The target is the FimD/PapC C-terminal domain-containing protein of Vitreoscilla massiliensis.

Target sequence: MAPYSGAAVKVKFETKRGYPVLISLAPEVSLPLGAEVLDENNEVVGMVGQGNQLYVRVSKVQGVLRIANAACKIVYDISDVSEQDQLIRLRGVCRNEEA

Starting binder sequence: HLKKIKEFLFILVKQDEKNPGIFIAIFEVVYRDDKGIVTVTPTIELLDKNGNIDLSDISDEDIRRKVREGARIALRELLKKGYSISEDFKKSLN

This is the structural model for those sequences.
Amino acid sequence: MAPYSGAAVKVKFETKRGYPVLISLAPEVSLPLGAEVLDENNEVVGMVGQGNQLYVRVSKVQGVLRIANAACKIVYDISDVSEQDQLIRLRGVCRNEEA
Amino acid sequence: HLKKIKEFLFILVKQDEKNPGIFIAIFEVVYRDDKGIVTVTPTIELLDKNGNIDLSDISDEDIRRKVREGARIALRELLKKGYSISEDFKKSLN
């Protein structure tokens, strides 16, 4: 009898509060998959997913996000977004590629 | 006290760098409770059923299969915890 037949190994759940935002970047931007997204306090608020999309949870209605180990900062403003929607979808622009 | 899922999104799937026989699937789940909007980020570790360590190209079909497998596991565990979903959303995971 084979003891291994296609099983899930581990399941973890992290729960966070904040405004869930999906930020789509231009296709020509190249970011490391799974890179951490940081807020202005250097706290991790999300990650880079497939398709150049950022999945973040922010506590402020406006601010600046930074991609760890990449020259990419994104300014966001969700101050006028309806709270009855659960996921906020935005287009973002990577800036500050150099000094 | 119902945790009705509003969004169930695929974030990424990748091979674990230290254990190449393991795939990591990450999802984002958004729901509302009595205090507001909550995000849950399920992380599912899946075994490669072939046990391959070879890092050759992973086909789009293999990626989609891993995503579906991870999504079904995450959803099942969420339902066990008292979350609920619409039937239309449940069908989209097939």

All complexes described here are computed models, and the binding outcomes drawn from them are predictions rather than measurements.

## Candidate 1: positions 6 and 73

Mutating binder Lys6 to His and Ile73 to Glu is expected to hurt, so the starting design remains the baseline. Lys6, in the binder's first strand, rests against target Gln86, while Ile73, in its first helix, meets target Ala8. The candidate has no reliable bound model. A carboxylate may suit the alanine's methyl group poorly, but neither mutation is tested alone.

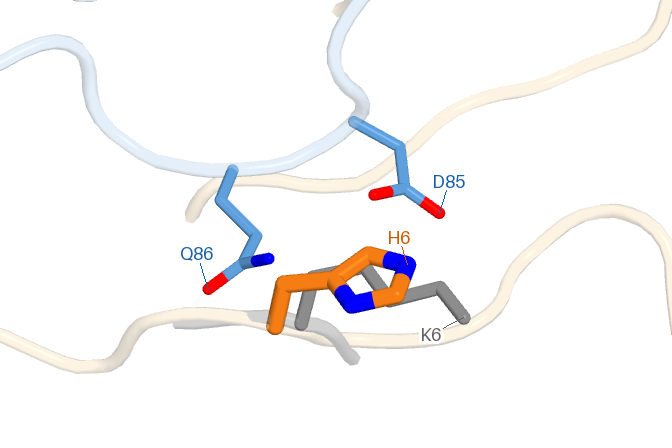
Binder Lys6 to His, with the old side chain in gray, the new one in orange, and target Asp85 and Gln86 in blue. These views use one predicted model apiece and draw its polar contacts as dashes; some don't hold up in repeat predictions, and the text doesn't count them.

## Candidate 2: positions 7 and 77

With Glu7 to Ala and Glu77 to Asp, the binder underperforms badly in silico. In the baseline, Glu7 touches target Leu87 and forms a salt bridge with target Arg89, and the helix residue Glu77 lies against target Val11 and Phe13. The shorter replacements may not reach these partners, although their placement is uncertain. Neither is kept.

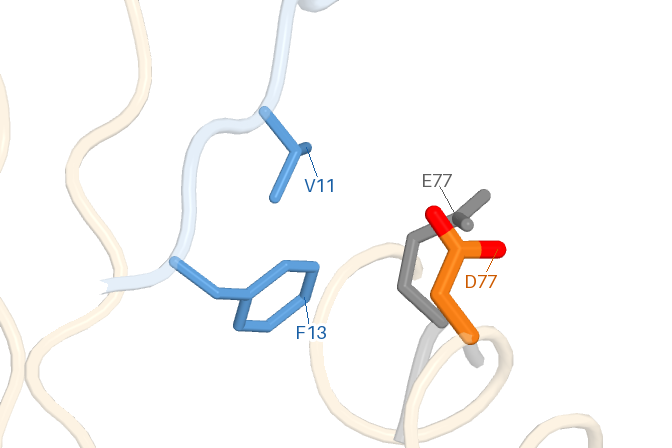
Binder Glu77 to Asp, beside target Val11 and Phe13.

## Candidate 3: positions 10 and 45

Phe10 to Ile with Glu45 to Asp is expected to give a much weaker binder, and the pair is dropped. Binder Phe10 contacts target Gln50 and hydrogen-bonds through its backbone to target Tyr55. Binder Glu45, in the fourth strand, pairs with the backbone of target Val9 and Lys10. No dependable complex emerges. Aspartate's low strand propensity could weaken the pairing, and losing the aromatic ring could also contribute.

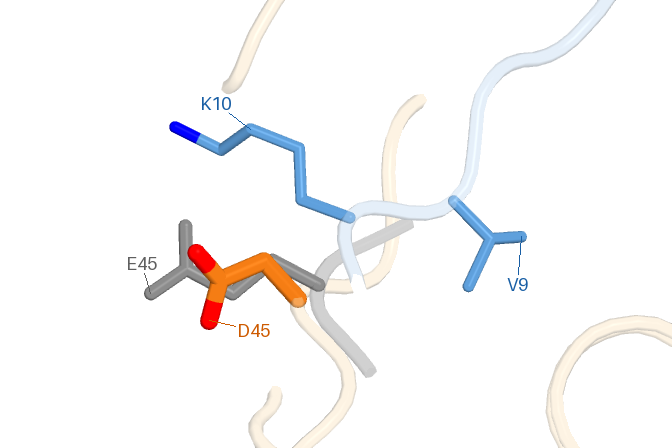
Binder Glu45 to Asp, with target Val9 and Lys10.

## Candidate 4: position 78

When binder Leu78 is mutated to Ile, the modelled interface deteriorates sharply. The leucine extends from the first helix onto target Phe13, whereas the isoleucine version cannot be placed with confidence. The two residues match in size and are both hydrophobic, so shape probably matters: branching next to the backbone may fit the helix or the ring less well. Leu78 stays.

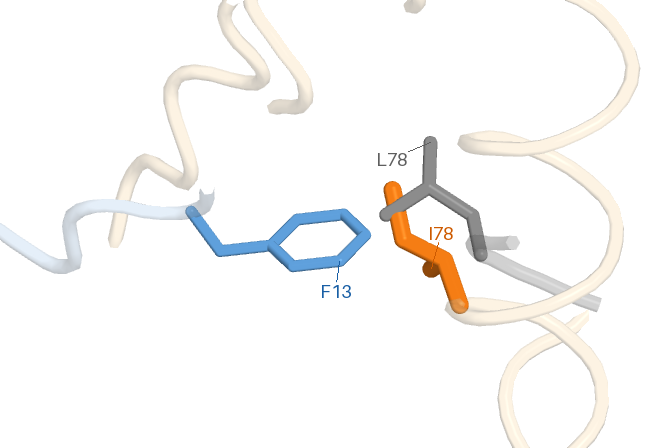
Binder Leu78 to Ile, next to target Phe13.

## Candidate 5: position 28

Glu28 to Phe, made alone in the starting binder, is expected to hurt greatly and is not adopted. From the second strand, Glu28 lies against target Tyr55 and forms a salt bridge with target Arg57. Phenylalanine cannot supply that charge, which may explain the loss in this background, but the model is too uncertain to locate the ring.

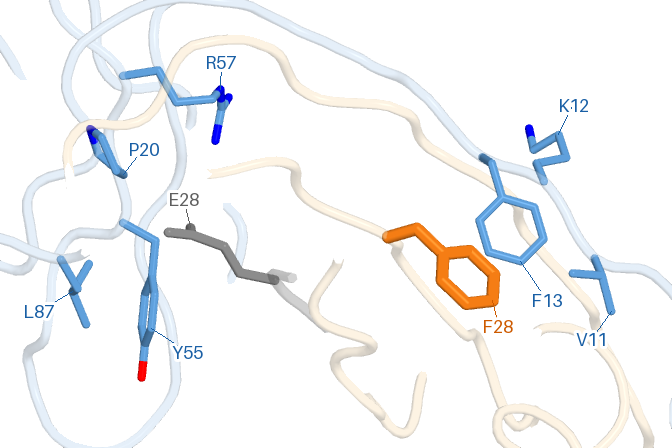
Binder Glu28 to Phe, overlaid on the baseline pose near target Pro20, Tyr55 and Arg57.

## Candidate 6: positions 28 and 35

Combining Glu28 to Phe with Lys35 to Glu also underperforms by a wide margin in silico, leaving the baseline unchanged. Binder Lys35 sits in a loop against target Arg17, where an acid should be a better electrostatic match. No trustworthy bound arrangement is found, so any such benefit appears insufficient to offset the mutation at binder position 28.

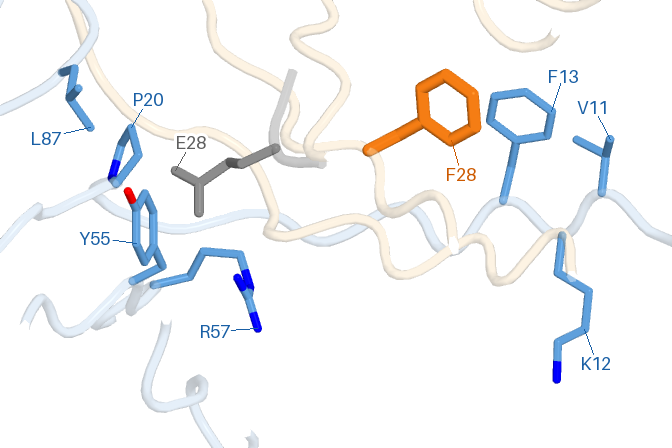
Binder Glu28 to Phe in the double mutant, superimposed on the baseline pose with target Pro20, Tyr55 and Arg57.

## Candidate 7: position 7

Binder Glu7 to Tyr is expected to help, and this candidate becomes the baseline. The tyrosine gives up the salt bridge to target Arg89 but keeps the contact with target Leu87 and adds one with Gln86. Its broad ring plausibly compensates through packing. Elsewhere, binder Leu12 gains target Gly49, while binder Leu9 and Glu28 lose their packing against target Tyr55.

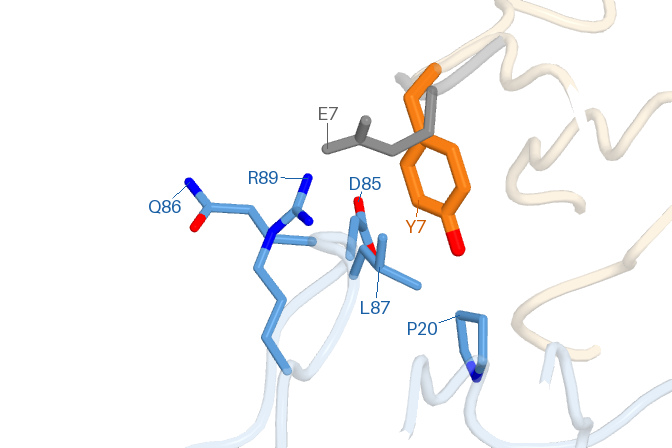
Binder Glu7 to Tyr, among target Gln86, Leu87 and Arg89.

## Candidate 8: positions 12, 43, 44 and 69

A candidate carrying Leu12 to Ser, Thr43 to Ser, Ile44 to Val and Glu69 to Ser is expected to be a far weaker binder and is discarded. In the baseline binder, Leu12 covers target Leu33 and Gly49, Thr43 pairs with the backbone of target Lys12, and Ile44 meets target Val11. Glu69 has no stable partner. All four side chains shrink, so lost packing is a plausible cause, though the new contacts cannot be established.

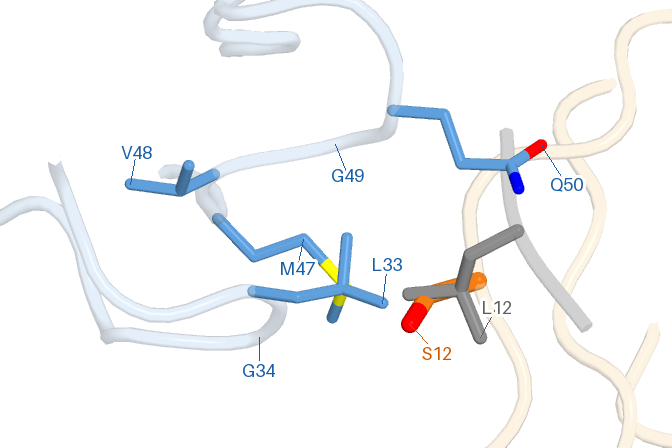
Binder Leu12 to Ser, near target Leu33, Gly49 and Gln50.

## Candidate 9: positions 7, 13, 35 and 38

With binder mutations Tyr7 to Glu, Val13 to Leu, Lys35 to Glu and Val38 to Gly, the modelled interface improves, and all four enter the baseline. Glu7 recovers its salt bridge with target Arg89. Glu35 forms another with target Arg17, which the lysine only grazed. Leu13 loses the valine's backbone hydrogen bond to target Gln50, and Gly38, like its predecessor, makes only glancing contact.

Binder Leu9 and Glu28 also regain target Tyr55, although binder Lys3 now lies near the like-charged target Arg17. The two salt bridges could explain the gain, but no mutation can be credited individually.

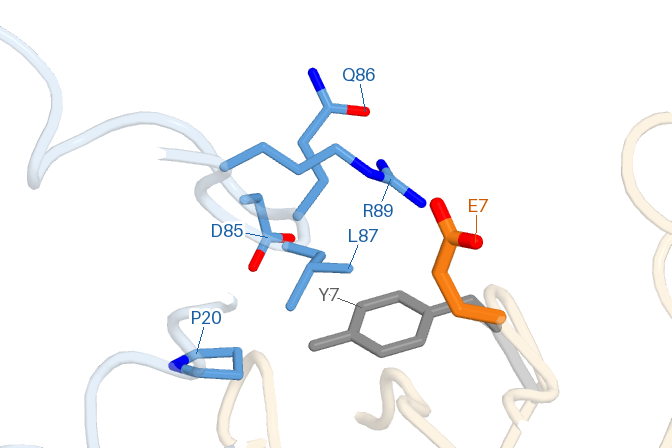
Binder Tyr7 to Glu, with target Gln86, Leu87 and Arg89.

## Candidate 10: positions 81 and 92

Lys81 to Glu and Ser92 to Arg leave the binder's predicted performance about level, and neither is carried forward. Either side chain at binder position 81 leans on target Phe13, suggesting a contact that depends on the methylene groups more than on charge. Position 92, in the binder's second helix, stays free of lasting contact. Binder Leu13 and Tyr31 gain contacts with target Gln50 and Thr15, respectively, while binder Thr41 loses its backbone bond to target Glu14.

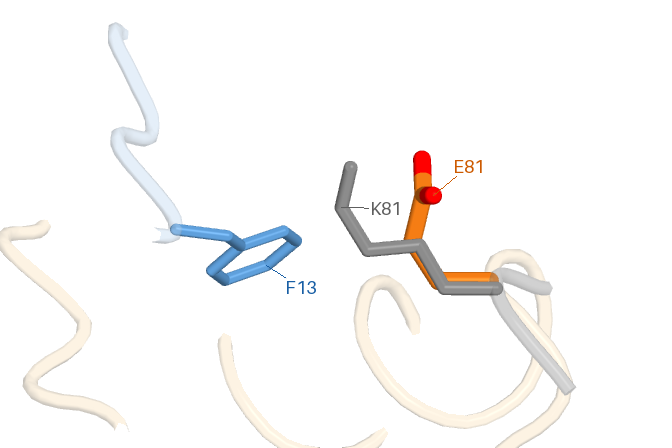
Binder Lys81 to Glu, beside target Phe13.

## Candidate 11: positions 69 and 78

Binder Glu69 to Asn together with Leu78 to Trp is expected to hurt substantially, and both are rejected. Glu69 only brushes target Ala7, whereas Leu78 sits against target Phe13. The candidate lacks a credible bound structure, but tryptophan may be too bulky here. That reading agrees with the sensitivity to shape in candidate 4.

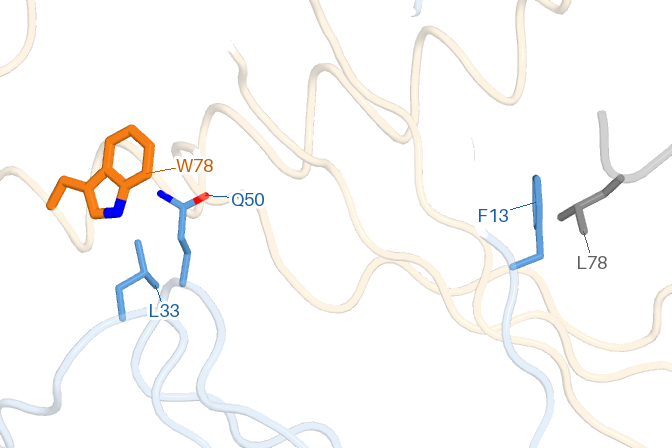
Binder Leu78 to Trp, overlaid on the baseline pose with target Phe13, Leu33 and Gln50.

## Candidate 12: position 69

Binder Glu69 to Arg is expected to make little difference. In place of the glutamate's faint contact with target Ala7, the longer arginine reaches target Gly6 and hydrogen-bonds to its backbone. Restraining a flexible side chain against this loop may cost about as much as the bond returns. The baseline keeps Glu69.

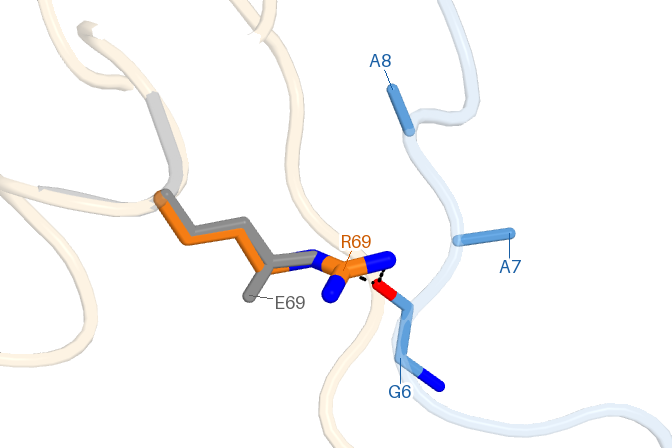
Binder Glu69 to Arg, near target Gly6, Ala7 and Ala8.

## Candidate 13: positions 44 and 81

With Ile44 to Val and Lys81 to Glu, the binder roughly matches the baseline in silico and does not replace it. Val44 preserves the contact with target Val11, so a smaller branched hydrophobe seems adequate. Binder Glu81 now only skims target Phe13, while binder Glu77 picks up packing against target Val11.

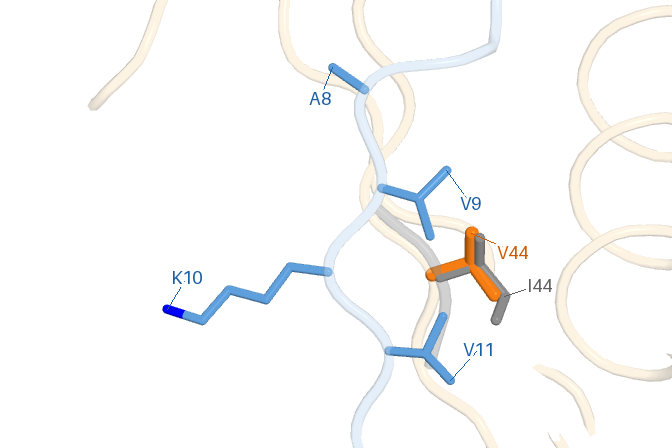
Binder Ile44 to Val, alongside target Val9, Lys10 and Val11.

## Candidate 14: positions 28 and 47

The combination of binder Glu28 to Phe and Leu47 to Glu outperforms the baseline in silico and replaces it. Phe28 gives up the salt bridge with target Arg57 and settles against target Pro20, Tyr55 and Val56, a largely nonpolar patch suited to an aromatic ring. Glu47 makes a backbone hydrogen bond with target Ala7, which the leucine scarcely reached. Binder Ile37 also gains a backbone bond, to target Gly18.

Phe28 fares very poorly in candidates 5 and 6, so its effect appears to depend on context. Relative to candidate 6, this binder adds Leu13, Gly38 and Glu47, and which of them matters is unresolved.

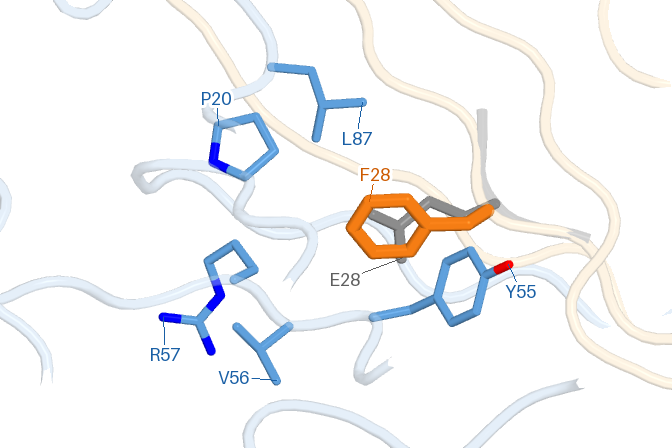
Binder Glu28 to Phe, among target Pro20, Tyr55, Val56 and Arg57.

## Candidate 15: positions 13, 28, 35 and 83

After binder mutations Leu13 to Gln, Phe28 to Trp, Glu35 to Gln and Tyr83 to Thr, the modelled interface deteriorates severely, and none is retained. Leu13 and Tyr83 have only marginal contacts, with target Gln50 and Thr15. The other two mutations are likelier causes: tryptophan may crowd the patch around target Pro20, and glutamine cannot form the salt bridge with target Arg17. Without a well-defined complex, both explanations remain tentative.

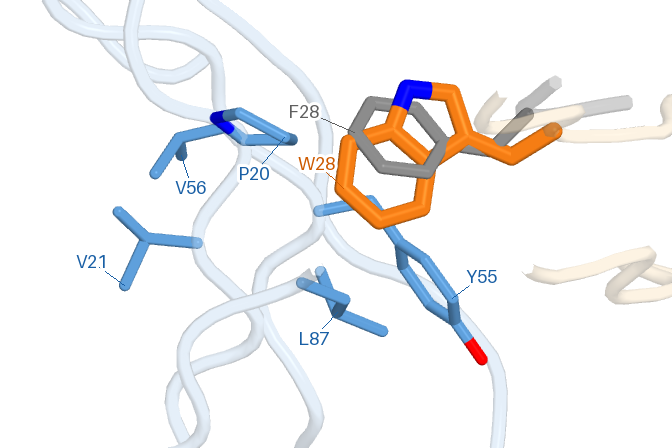
Binder Phe28 to Trp, with target Pro20, Tyr55 and Val56.

## Candidate 16: positions 26 and 47

Ile26 to Ala with Glu47 to Met is expected to yield a stronger binder, which becomes the baseline. Met47 keeps the backbone bond to target Ala7 and shifts its packing to target Val9, a natural partner for a flexible nonpolar chain. Ala26, in the binder's second strand, gives up most of the isoleucine's contact with target Met47, so its own contacts do not explain the gain. Binder Lys3 and Val40 also gain target Thr15, while binder Thr41 loses its backbone bond to target Glu14. The two mutations' contributions cannot be separated.

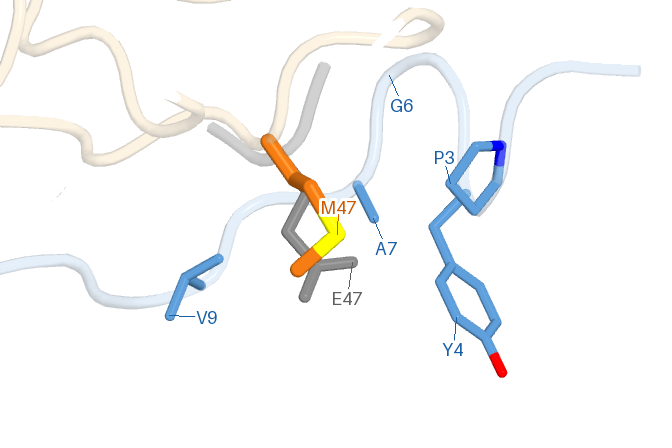
Binder Glu47 to Met, near target Ala7 and Val9.

## Candidate 17: positions 33, 40, 44 and 81

A binder with Asp33 to Ser, Val40 to Phe, Ile44 to Glu and Lys81 to Arg underperforms heavily in silico and is set aside. Its binding mode is unresolved, but the old contacts suggest several costs. Ser33 cannot keep the salt bridge to target Arg17, Phe40 adds bulk where valine fits along target Phe13, Glu14 and Thr15, and Glu44 would bring charge to the nonpolar target Val11. Arg81, replacing a lysine on target Phe13, is chemically the mildest change.

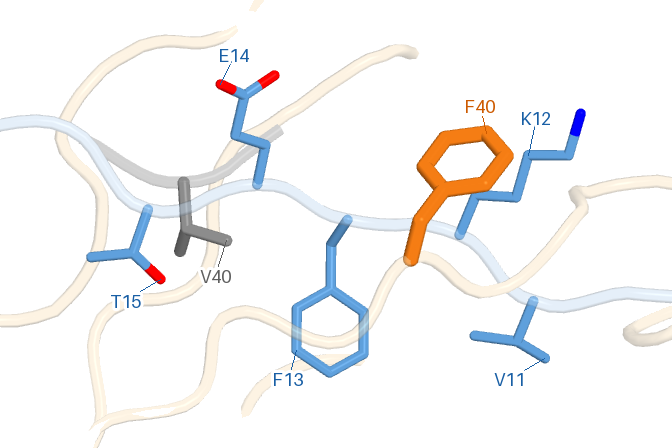
Binder Val40 to Phe, superimposed on the baseline pose beside target Phe13, Glu14 and Thr15.

## Candidate 18: position 38

Binder Gly38 to Asn is expected to hurt, so the glycine stays. This third-strand glycine lightly touches target Lys16, Arg17 and Gly18, whereas asparagine presses against Arg17. Meanwhile, binder Gly36 loses its backbone hydrogen bond to that arginine, and binder Lys3 and Tyr31 lose target Thr15. The added side chain may therefore disturb neighbouring contacts worth more than its own.

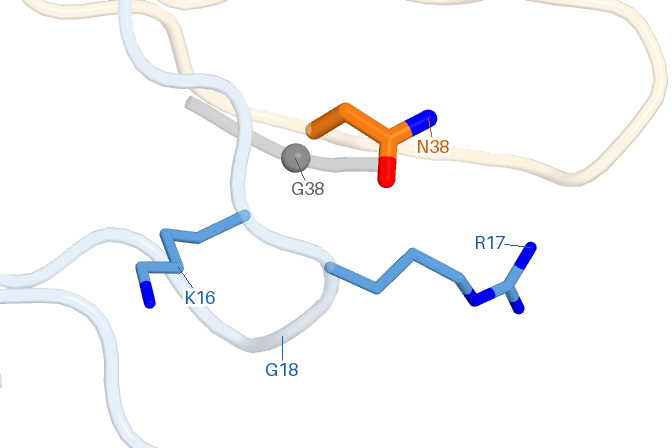
Binder Gly38 to Asn, with target Lys16, Arg17 and Gly18.

## The final design

Candidate 16 is the best overall. Its interface is modelled with confidence, and it is expected to be a much stronger binder than the starting design. It carries Val13 to Leu, Ile26 to Ala, Glu28 to Phe, Lys35 to Glu, Val38 to Gly and Leu47 to Met.

Final binder sequence: HLKKIKEFLFILLKQDEKNPGIFIAAFFVVYRDDEGIGTVTPTIELMDKNGNIDLSDISDEDIRRKVREGARIALRELLKKGYSISEDFKKSLN

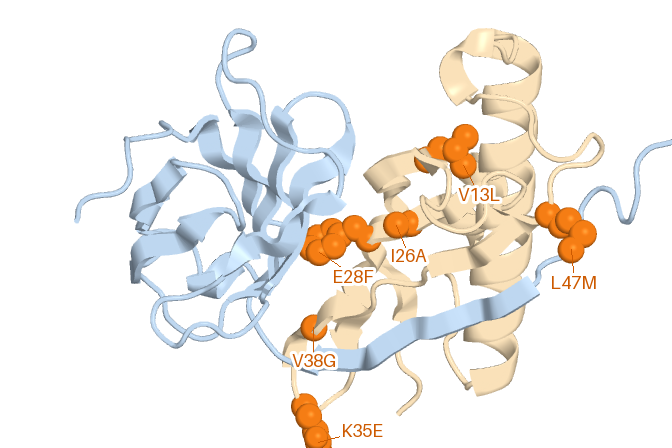
The final complex, with the target in pale blue, the binder in pale orange, and side chains that differ from the start as orange spheres.

## What the predictions favor

The predictions favor a binder whose third and fourth strands pair with the target backbone between Ala7 and Gly18, through binder positions 37, 39, 43, 45 and 47. Nonpolar side chains accompany this pairing: binder Met47 on target Val9, Ile44 (or valine) on target Val11, and Val40, Pro42 and Leu78 around target Phe13. Binder residues 9 to 12 add hydrophobic contacts across target Leu33, Met47, Gln50 and Tyr55.

In the final background, the models also favor phenylalanine at binder position 28, against target Pro20, Tyr55 and Val56, although it is expected to hurt greatly in the starting design. Acids at binder positions 33 and 35 complement target Arg17, and binder Arg32 pairs with target Asp85. Charge reversals at binder positions 69 and 81 offer no predicted gain.

The clearest binder mutations to avoid are Leu78 to Ile and Gly38 to Asn. With less certainty, because they occur only in combinations, the predictions also disfavor tryptophan at 28 or 78, phenylalanine at 40, charge at 44 or 73, and trimming the side chains at 7, 10, 12, 45 or 77.